# Mutations in a minibinder against a Lactobacillaceae HAD-superfamily hydrolase

The target was a HAD-superfamily hydrolase (subfamily IA, variant 1) from Lactobacillaceae.

Target sequence: MKYSTLLFDVDDTLLNFQAAEHDALKKLFQTIGQPLTTEVYADYHQFNEQLWQQYELGEISRQTLLDTRFRRFFDHYGQVVDGKAYEQRYRSFLAEGHSPMPQAKQLLADLSASHDIYVVTNGIAKTQHRRLNESGLAPYFTNVFASETVGVQKPNPGFFDYVAHNIQGFSKDQSLVIGDSLTSDIKGANLYGLDSVWFNPTHQPNTIRLKPTYEIDHLLRLEAIV

Starting binder sequence: SLSVWEVFGRIYNGLQKAIPDLPVEEFRAVMRAMRRFYIEQGQDDGWELPTYEEFAAVVKRVLPDSKLATDENIRAAHDAM

Predicted complex (target, then binder):
């Protein structure tokens, strides 16, 4: 066993965030009497990804992102909305989206007997807690570290420093970060000096200068690494 | 009701308070066994602290030769949850 401590991201690593996002946005649009078209969803997905990337860079706060996301999105379409009310509805719908990624439950069941497994997420703590509970994945994790609770976000090395100080017997050389995000998970791991696995099921090119320690295209390949 | 992580945190704190000198590998072994106990229950909501009998059974199974995991210390750890 090379890695005794495994630090997993949630969204698009263990849980299908894109499916949860799409379904939640569709439900929101139903509450306002509007159909969700493929083009509008694609626009939202890109807009939301850019906002969370700004959050990762420290350019906006999580609260500003959540308070303004829907107002700004609908303003692009010339619609004035109650952005905070839309956000509250959307987040309640998003929390209902908990479909595991392929092989996620099997992987966690295989590794949990011999490895200490933790969640590391930039998502909202309450939302991620509900999604992990309802997916049946929650008991595989010893704890959940959300940027909201920590006070800083990935890729800031202060996030992983907090995680390290809150795991009994933590050792950098026996710890592995697993995630799909180059700019959050892989960059954060590299800046803090942790080995990393880039989960890249779609075979996208590496767009950052920092290289992951490993790259996998499906989750069960991780069993040969840890 | 408690989340499973609030339950794990309470078990952690009980062990740390009552048996602070427990070697890290033994501490981790107990926590992994408690996690397996809850996985086998199959709950997705409404998590509860283990009873003393449930907790003691796990600790004695995992740490049968421990000089620190005495009956007195196991009781004290459970009481501290």
């Amino acid at each position: 066993m090379k890695y005794s401590t495994l630090l997993f991201d949630v969204d698009d690593t263990l849980l299908n965030f894109q499916a949860a996002e799409h379904d939640a946005l569709k439900k929101l649009f139903q509450t306002i009497g509007q159909p969700l078209t493929t083009e509008v969803y694609a626009d939202y997905h890109q807009f939301n990804e850019q906002l969370w990337q700004q959050y990762e860079l420290g350019e906006i706060s999580r609260q500003t992102l959540l308070d303004t996301r829907f107002r700004r999105f609908f303003d692009h379409y010339g619609q004035v909305v109650d952005g905070k009310a839309y956000e509250q509805r959307y987040r309640s719908f998003l929390a209902e989206g908990h479909s595991p990624m392929p092989q996620a439950k099997q992987l966690l069941a295989d590794l949990s007997a011999s490895h200490d497994i933790y969640v590391v997420t930039n998502g909202i703590a309450k939302t991620q807690h509900r999604r992990l509970n309802e997916s049946g994945l929650a008991p595989y994790f010893t704890n959940v570290f959300a940027s909201e609770t920590v006070g800083v976000q990935k890729p800031n090395p202060g996030f992983f420093d907090y995680v390290a100080h809150n795991i009994q017997g933590f050792s950098k050389d026996q710890s592995l970060v697993i995630g799909d995000s180059l700019t959050s998970d892989i960059k954060g791991a590299n800046l803090y000096g942790l080995d990393s696995v880039w989960f890249n099921p779609t075979h996208q090119p590496n767009t950052i200068r920092l290289k992951p320690t490993y790259e996998i295209d499906h989750l069960l390949r991780l069993e040969a690494i840890v | 009701s408690l989340s499973v992580w609030e339950v794990f945190g309470r078990i952690y704190n009980g062990l740390q308070k009552a048996i602070p000198d427990l070697p890290v590998e033994e501490f981790r072994a107990v926590m992994r066994a408690m996690r397996r106990f809850y996985i086998e229950q199959g709950q997705d909501d409404g998590w509860e602290l283990p009873t003393y009998e449930e907790f003691a059974a796990v600790v004695k199974r995992v740490l049968p030769d421990s000089k620190l995991a005495t009956d007195e210390n196991i009781r004290a750890a459970h009481d501290a949850m």

All structures and outcomes reported here were computed, and none was measured.

## 1. Phe8Leu

Phe8, in the binder's first helix, rested against target Pro139 and Thr142. With leucine in its place, the binder was predicted to hold the target more loosely, and the starting design remained the parent. The variant could not be placed reliably on the target; the smaller leucine may have covered this patch less well than an aromatic ring.

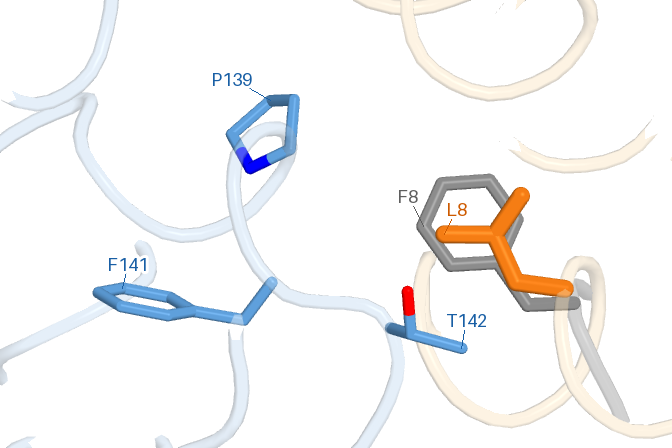
Phe8Leu, with the old side chain in gray, the new one in orange, and target Pro139, Phe141 and Thr142 in blue. Throughout, dashed lines are the polar contacts of just the one model drawn; the description keeps to bonds found in a majority of the models.

## 2. Arg35Tyr

Arg35, in the binder's second helix, hydrogen-bonded to target Thr142 and the backbone of Ser112 and His115, and lay against Pro139 and Tyr140. All told, the tyrosine variant was predicted to bind far more weakly than the parent and was dropped. No dependable complex emerged. A rigid phenol probably could not reproduce the spread of hydrogen bonds made by arginine's guanidinium group.

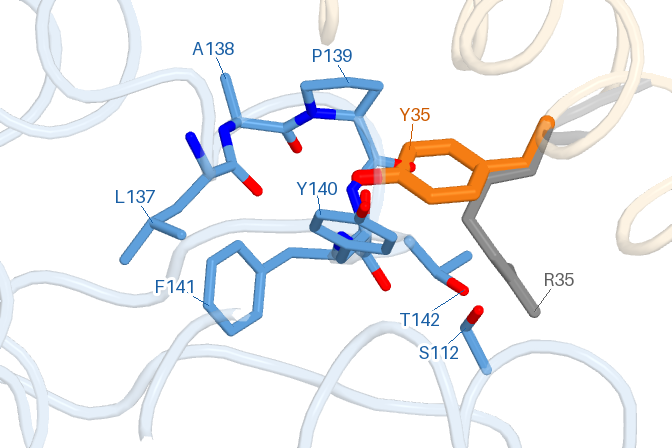
Arg35Tyr laid onto the parent's pose, near target Ser112, Pro139, Tyr140 and Thr142.

## 3. Trp5Ile

Binder Trp5, in the first helix, nestled among target His129, Leu132, Ala138, Asn143 and Val144 and hydrogen-bonded to the backbone of Ala138 and Phe141. Trp5Ile was informative because it severely impaired predicted binding; the parent was kept. The variant's position was uncertain, but isoleucine lacks both the broad face and the NH donor of an indole, and either loss could have mattered.

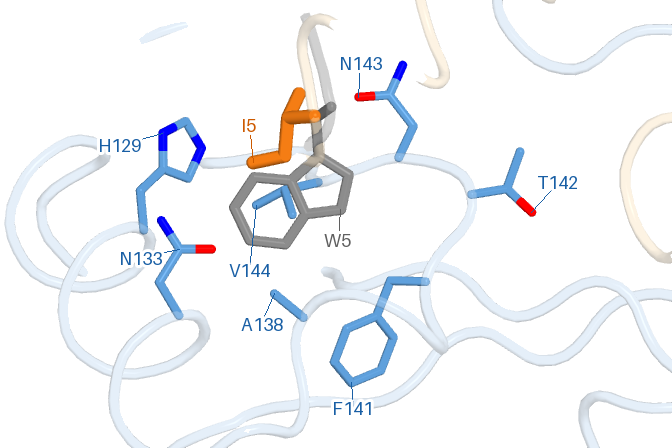
Trp5Ile beside target His129, Ala138, Phe141, Asn143 and Val144.

## 4. Tyr12Ile

Tyr12, further along the binder's first helix, only grazed target Gln168. Compared with the parent, Tyr12Ile was predicted to enhance affinity, and it was carried forward.

Ile12 itself merely brushed target Thr142, but other contacts shifted. Binder Phe8 now met target Phe141, binder Gln16 hydrogen-bonded to target Gln168, and binder Val24 reached target Gly169, while binder Arg28 lost its bond to the Gln168 backbone. The smaller side chain may have let its neighbors settle closer to the target.

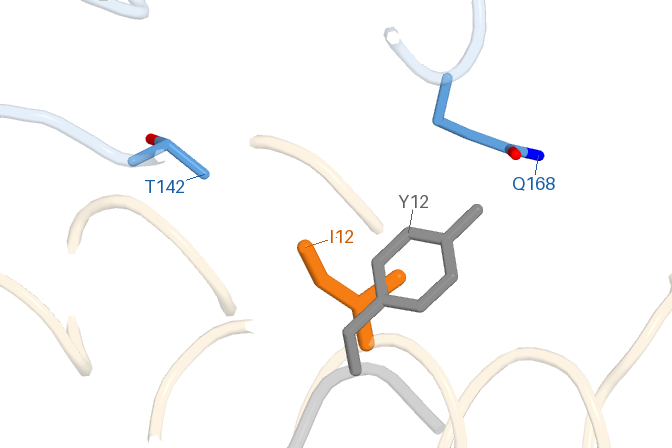
Tyr12Ile with target Thr142 and Gln168.

## 5. Trp5Phe

This mutation put phenylalanine in place of the binder's Trp5, whose indole both packed against the target and bonded to its backbone. With Trp5Phe in place, the binder was expected to bind much worse, and the parent stood.

Phe5 still touched target His129, Leu132, Ala138 and Val144, but the Asn143 contact and the backbone hydrogen bonds disappeared, and binder Phe8 came away from target Thr142. Together with Trp5Ile, this suggested that the site needed the indole's size, its NH, or both.

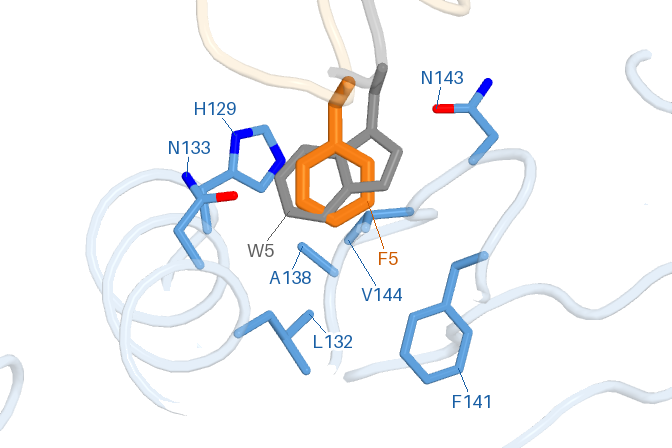
Trp5Phe among target His129, Leu132, Ala138, Phe141, Asn143 and Val144.

## 6. Arg35Pro

In the current parent, binder Arg35 formed a salt bridge with target Asp116 and hydrogen-bonded to Thr142 and the backbone of Ser112 and His115. On this binder, proline gave far looser predicted binding and was rejected. No trustworthy arrangement of the chains was obtained. Proline can make none of those side-chain bonds and may also have distorted the second helix.

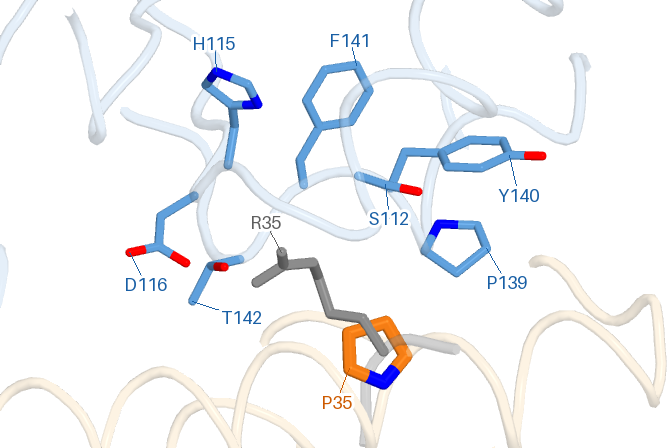
Arg35Pro laid onto the parent's pose, near target Ser112, His115, Asp116 and Thr142.

## 7. Arg36Gln

Arg36, in the binder's second helix, made only glancing contact with target Ala109, Ser112 and Ala113. Overall, the glutamine variant was predicted to bind more strongly, and it became the parent.

Gln36 lightly touched target Ser112, and the neighboring binder Arg35 gained packing against target Thr142. Since glutamine formed no clear bond here, the benefit may have come from removing a long, charged side chain that had no acidic partner on the target.

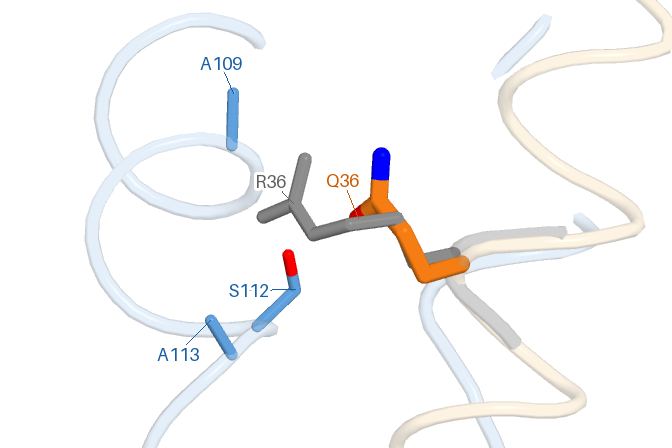
Arg36Gln opposite target Ala109, Ser112 and Ala113.

## 8. Phe8Tyr

The ring of binder Phe8 now lay across target Pro139, Phe141 and Thr142. Phe8Tyr merited attention because it improved predicted binding, and it was retained.

Tyr8 kept that packing and added a hydrogen bond to the backbone of target Pro139. Binder Gln36 also gained a hydrogen bond to target Ser112 and contact with Ala113. In light of Phe8Leu, the likely explanation was that the ring supplied the fit while the hydroxyl engaged a nearby backbone carbonyl.

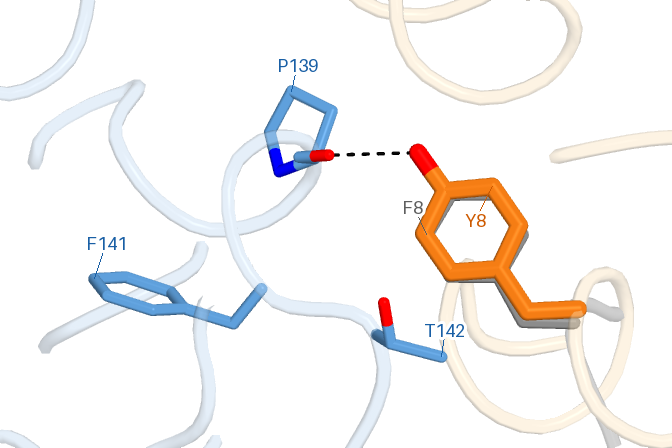
Phe8Tyr against target Pro139, Phe141 and Thr142.

## 9. Ile39Gln

Ile39, in the binder's second helix, sat against target Pro139 and Tyr140. Relative to the parent, Ile39Gln was predicted to reduce affinity sharply and was discarded.

Gln39 reached the same target residues, although binder Gln36 lost its hydrogen bond to target Ser112 and its contact with Ala113. These changes did not readily explain so large an effect. A polar amide was probably a poor match for the nonpolar faces of the proline and tyrosine rings.

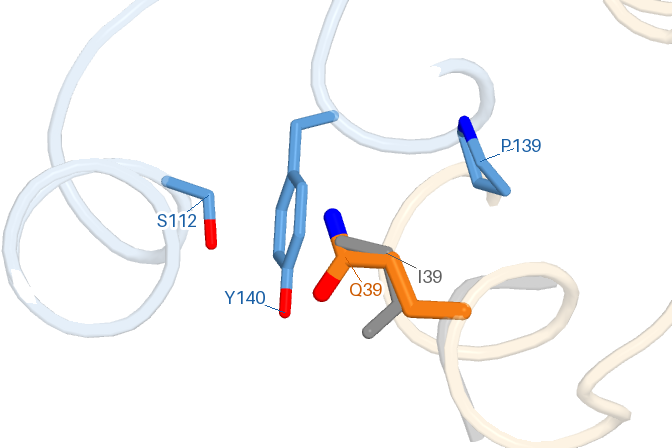
Ile39Gln with target Ser112, Pro139 and Tyr140.

## 10. Asp45Glu

Asp45 lay in a binder loop and had no persistent contact with the target. With glutamate in place, the binder was expected to bind about equally well, so the parent was unchanged. Glu45 likewise found no partner, consistent with a mutation that preserved charge outside the interface.

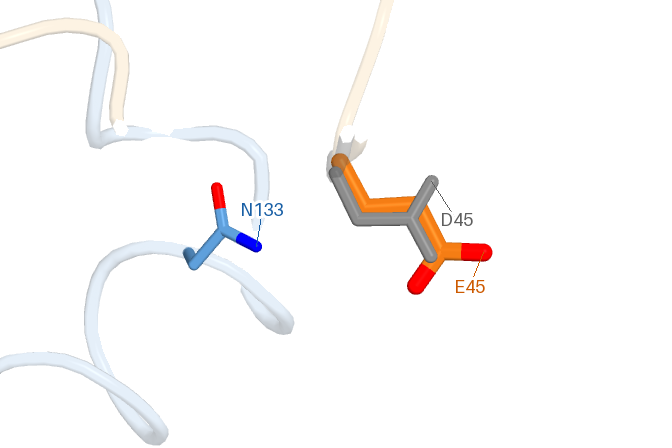
Asp45Glu with target Asn133.

## 11. Asp44Gly

Asp44, in the same binder loop, just skimmed target Asn133. The glycine variant was modelled to bind much like the parent and was not adopted. Gly44 made no lasting contact with the target, which suggested that the aspartate had contributed little.

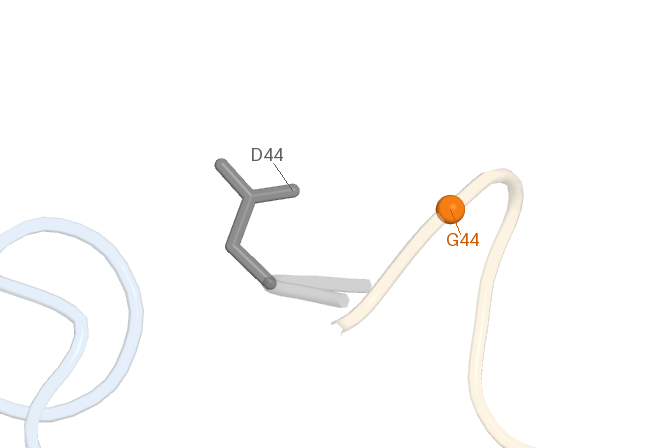
Asp44Gly, with the parent laid onto the variant's pose and no target residue near enough to be drawn.

## 12. Phe27His

Phe27, in the binder's second helix, leaned on target Gln168. On balance, the histidine variant was predicted to bind no differently, and the parent was kept. His27 maintained the contact, so a smaller, more polar ring apparently served as well against this glutamine.

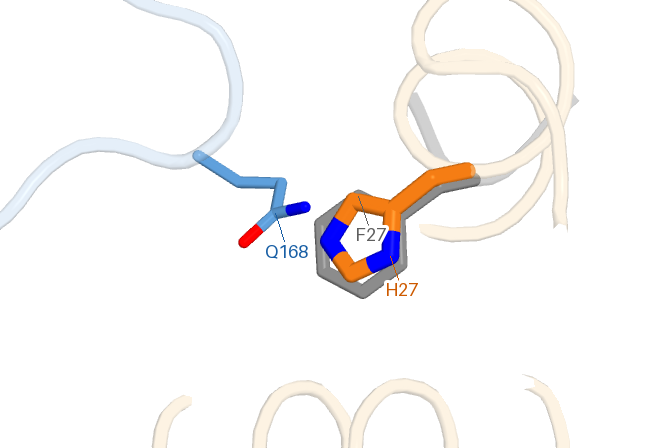
Phe27His next to target Gln168.

## 13. Gln36His

Binder Gln36 hydrogen-bonded to target Ser112 and packed against both Ser112 and Ala113. Gln36His was instructive because it hardly moved predicted binding; glutamine stayed.

His36 had no consistent target contact, and binder Arg32 lost its packing against target His115. The glutamine's contacts therefore seemed dispensable, supporting the inference that Arg36Gln had helped mainly by removing arginine.

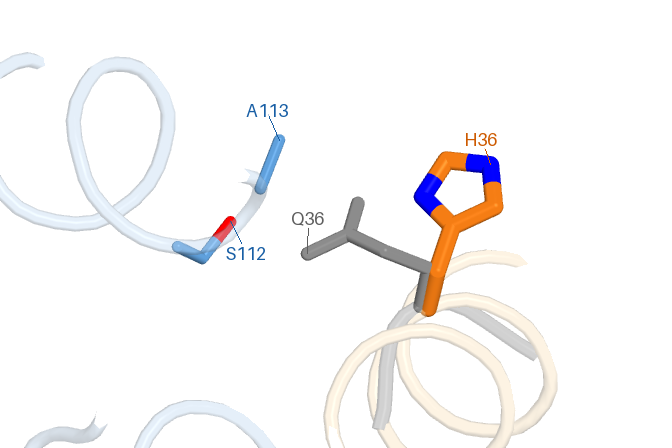
Gln36His with target Ser112 and Ala113.

## 14. Arg35Phe

Binder Arg35 still paired with target Asp116, hydrogen-bonded to the His115 backbone, and both bonded to and packed against Thr142. With phenylalanine there, the binder was expected to bind far worse than the parent, and the mutation was set aside.

As with tyrosine and proline, no reliable binding mode was found. The shared result pointed to a need for arginine's charge, reach and hydrogen-bond donors, although these variants did not separate those properties.

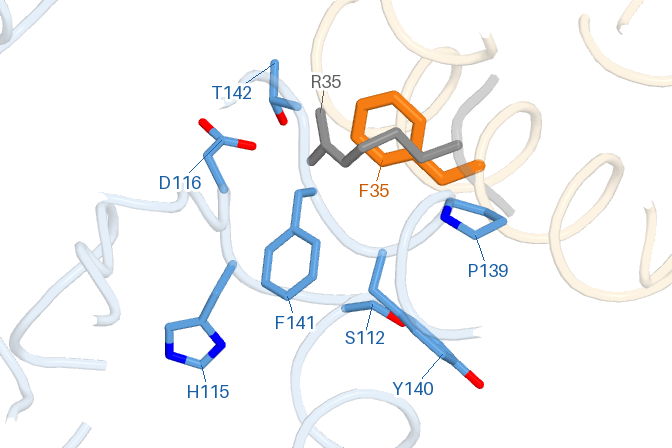
Arg35Phe near target Ser112, His115, Asp116 and Thr142.

## 15. Asp44Tyr

This mutation placed a large aromatic residue at binder Asp44, which had only marginal contact with target Asn133. Compared with the parent, Asp44Tyr was predicted to leave affinity roughly unchanged, and it was not carried forward. Tyr44 did pack against target Glu134 and Gly136, but contact from a peripheral loop may have been too superficial to matter.

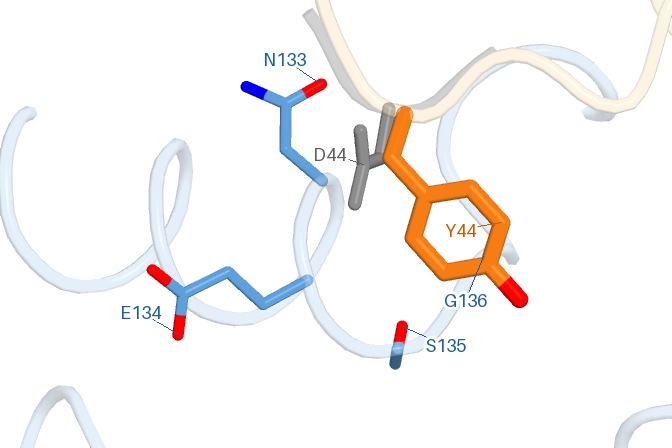
Asp44Tyr beside target Asn133, Glu134, Ser135 and Gly136.

## Final design and target preferences

The best design combined Tyr12Ile, Arg36Gln and Phe8Tyr. It was predicted to bind far better than the starting design, and its interface was modelled with confidence.

Final binder sequence: SLSVWEVYGRIINGLQKAIPDLPVEEFRAVMRAMRQFYIEQGQDDGWELPTYEEFAAVVKRVLPDSKLATDENIRAAHDAM

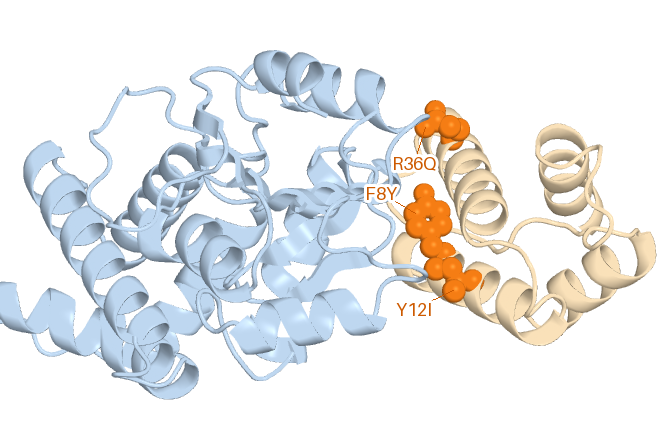
The final complex, with the target in pale blue, the binder in pale orange, and the side chains changed by Phe8Tyr, Tyr12Ile and Arg36Gln as orange spheres.

The predictions favored side chains that both fitted the target's surface and hydrogen-bonded to its backbone. In the binder, these were tryptophan at position 5, bonding to target Ala138 and Phe141; tyrosine at 8, bonding to target Pro139; and arginine at 35, bonding to target His115 while also engaging Asp116 and Thr142. Nonpolar isoleucine was preferred at binder position 39, over target Pro139 and Tyr140. Binder Arg28 and Arg32 also formed salt bridges with target Asp116, and binder Val4 and Trp47 touched target Pro139, but these positions were not varied.

At the margins, the predictions favored less bulk or charge: isoleucine over tyrosine at binder position 12, and glutamine or histidine over arginine at 36. Positions 27, 44 and 45 tolerated the substitutions tried, without benefit. The predictions argued against leucine at position 8 and, more strongly, against a polar amide at 39 or the loss of Trp5 or Arg35.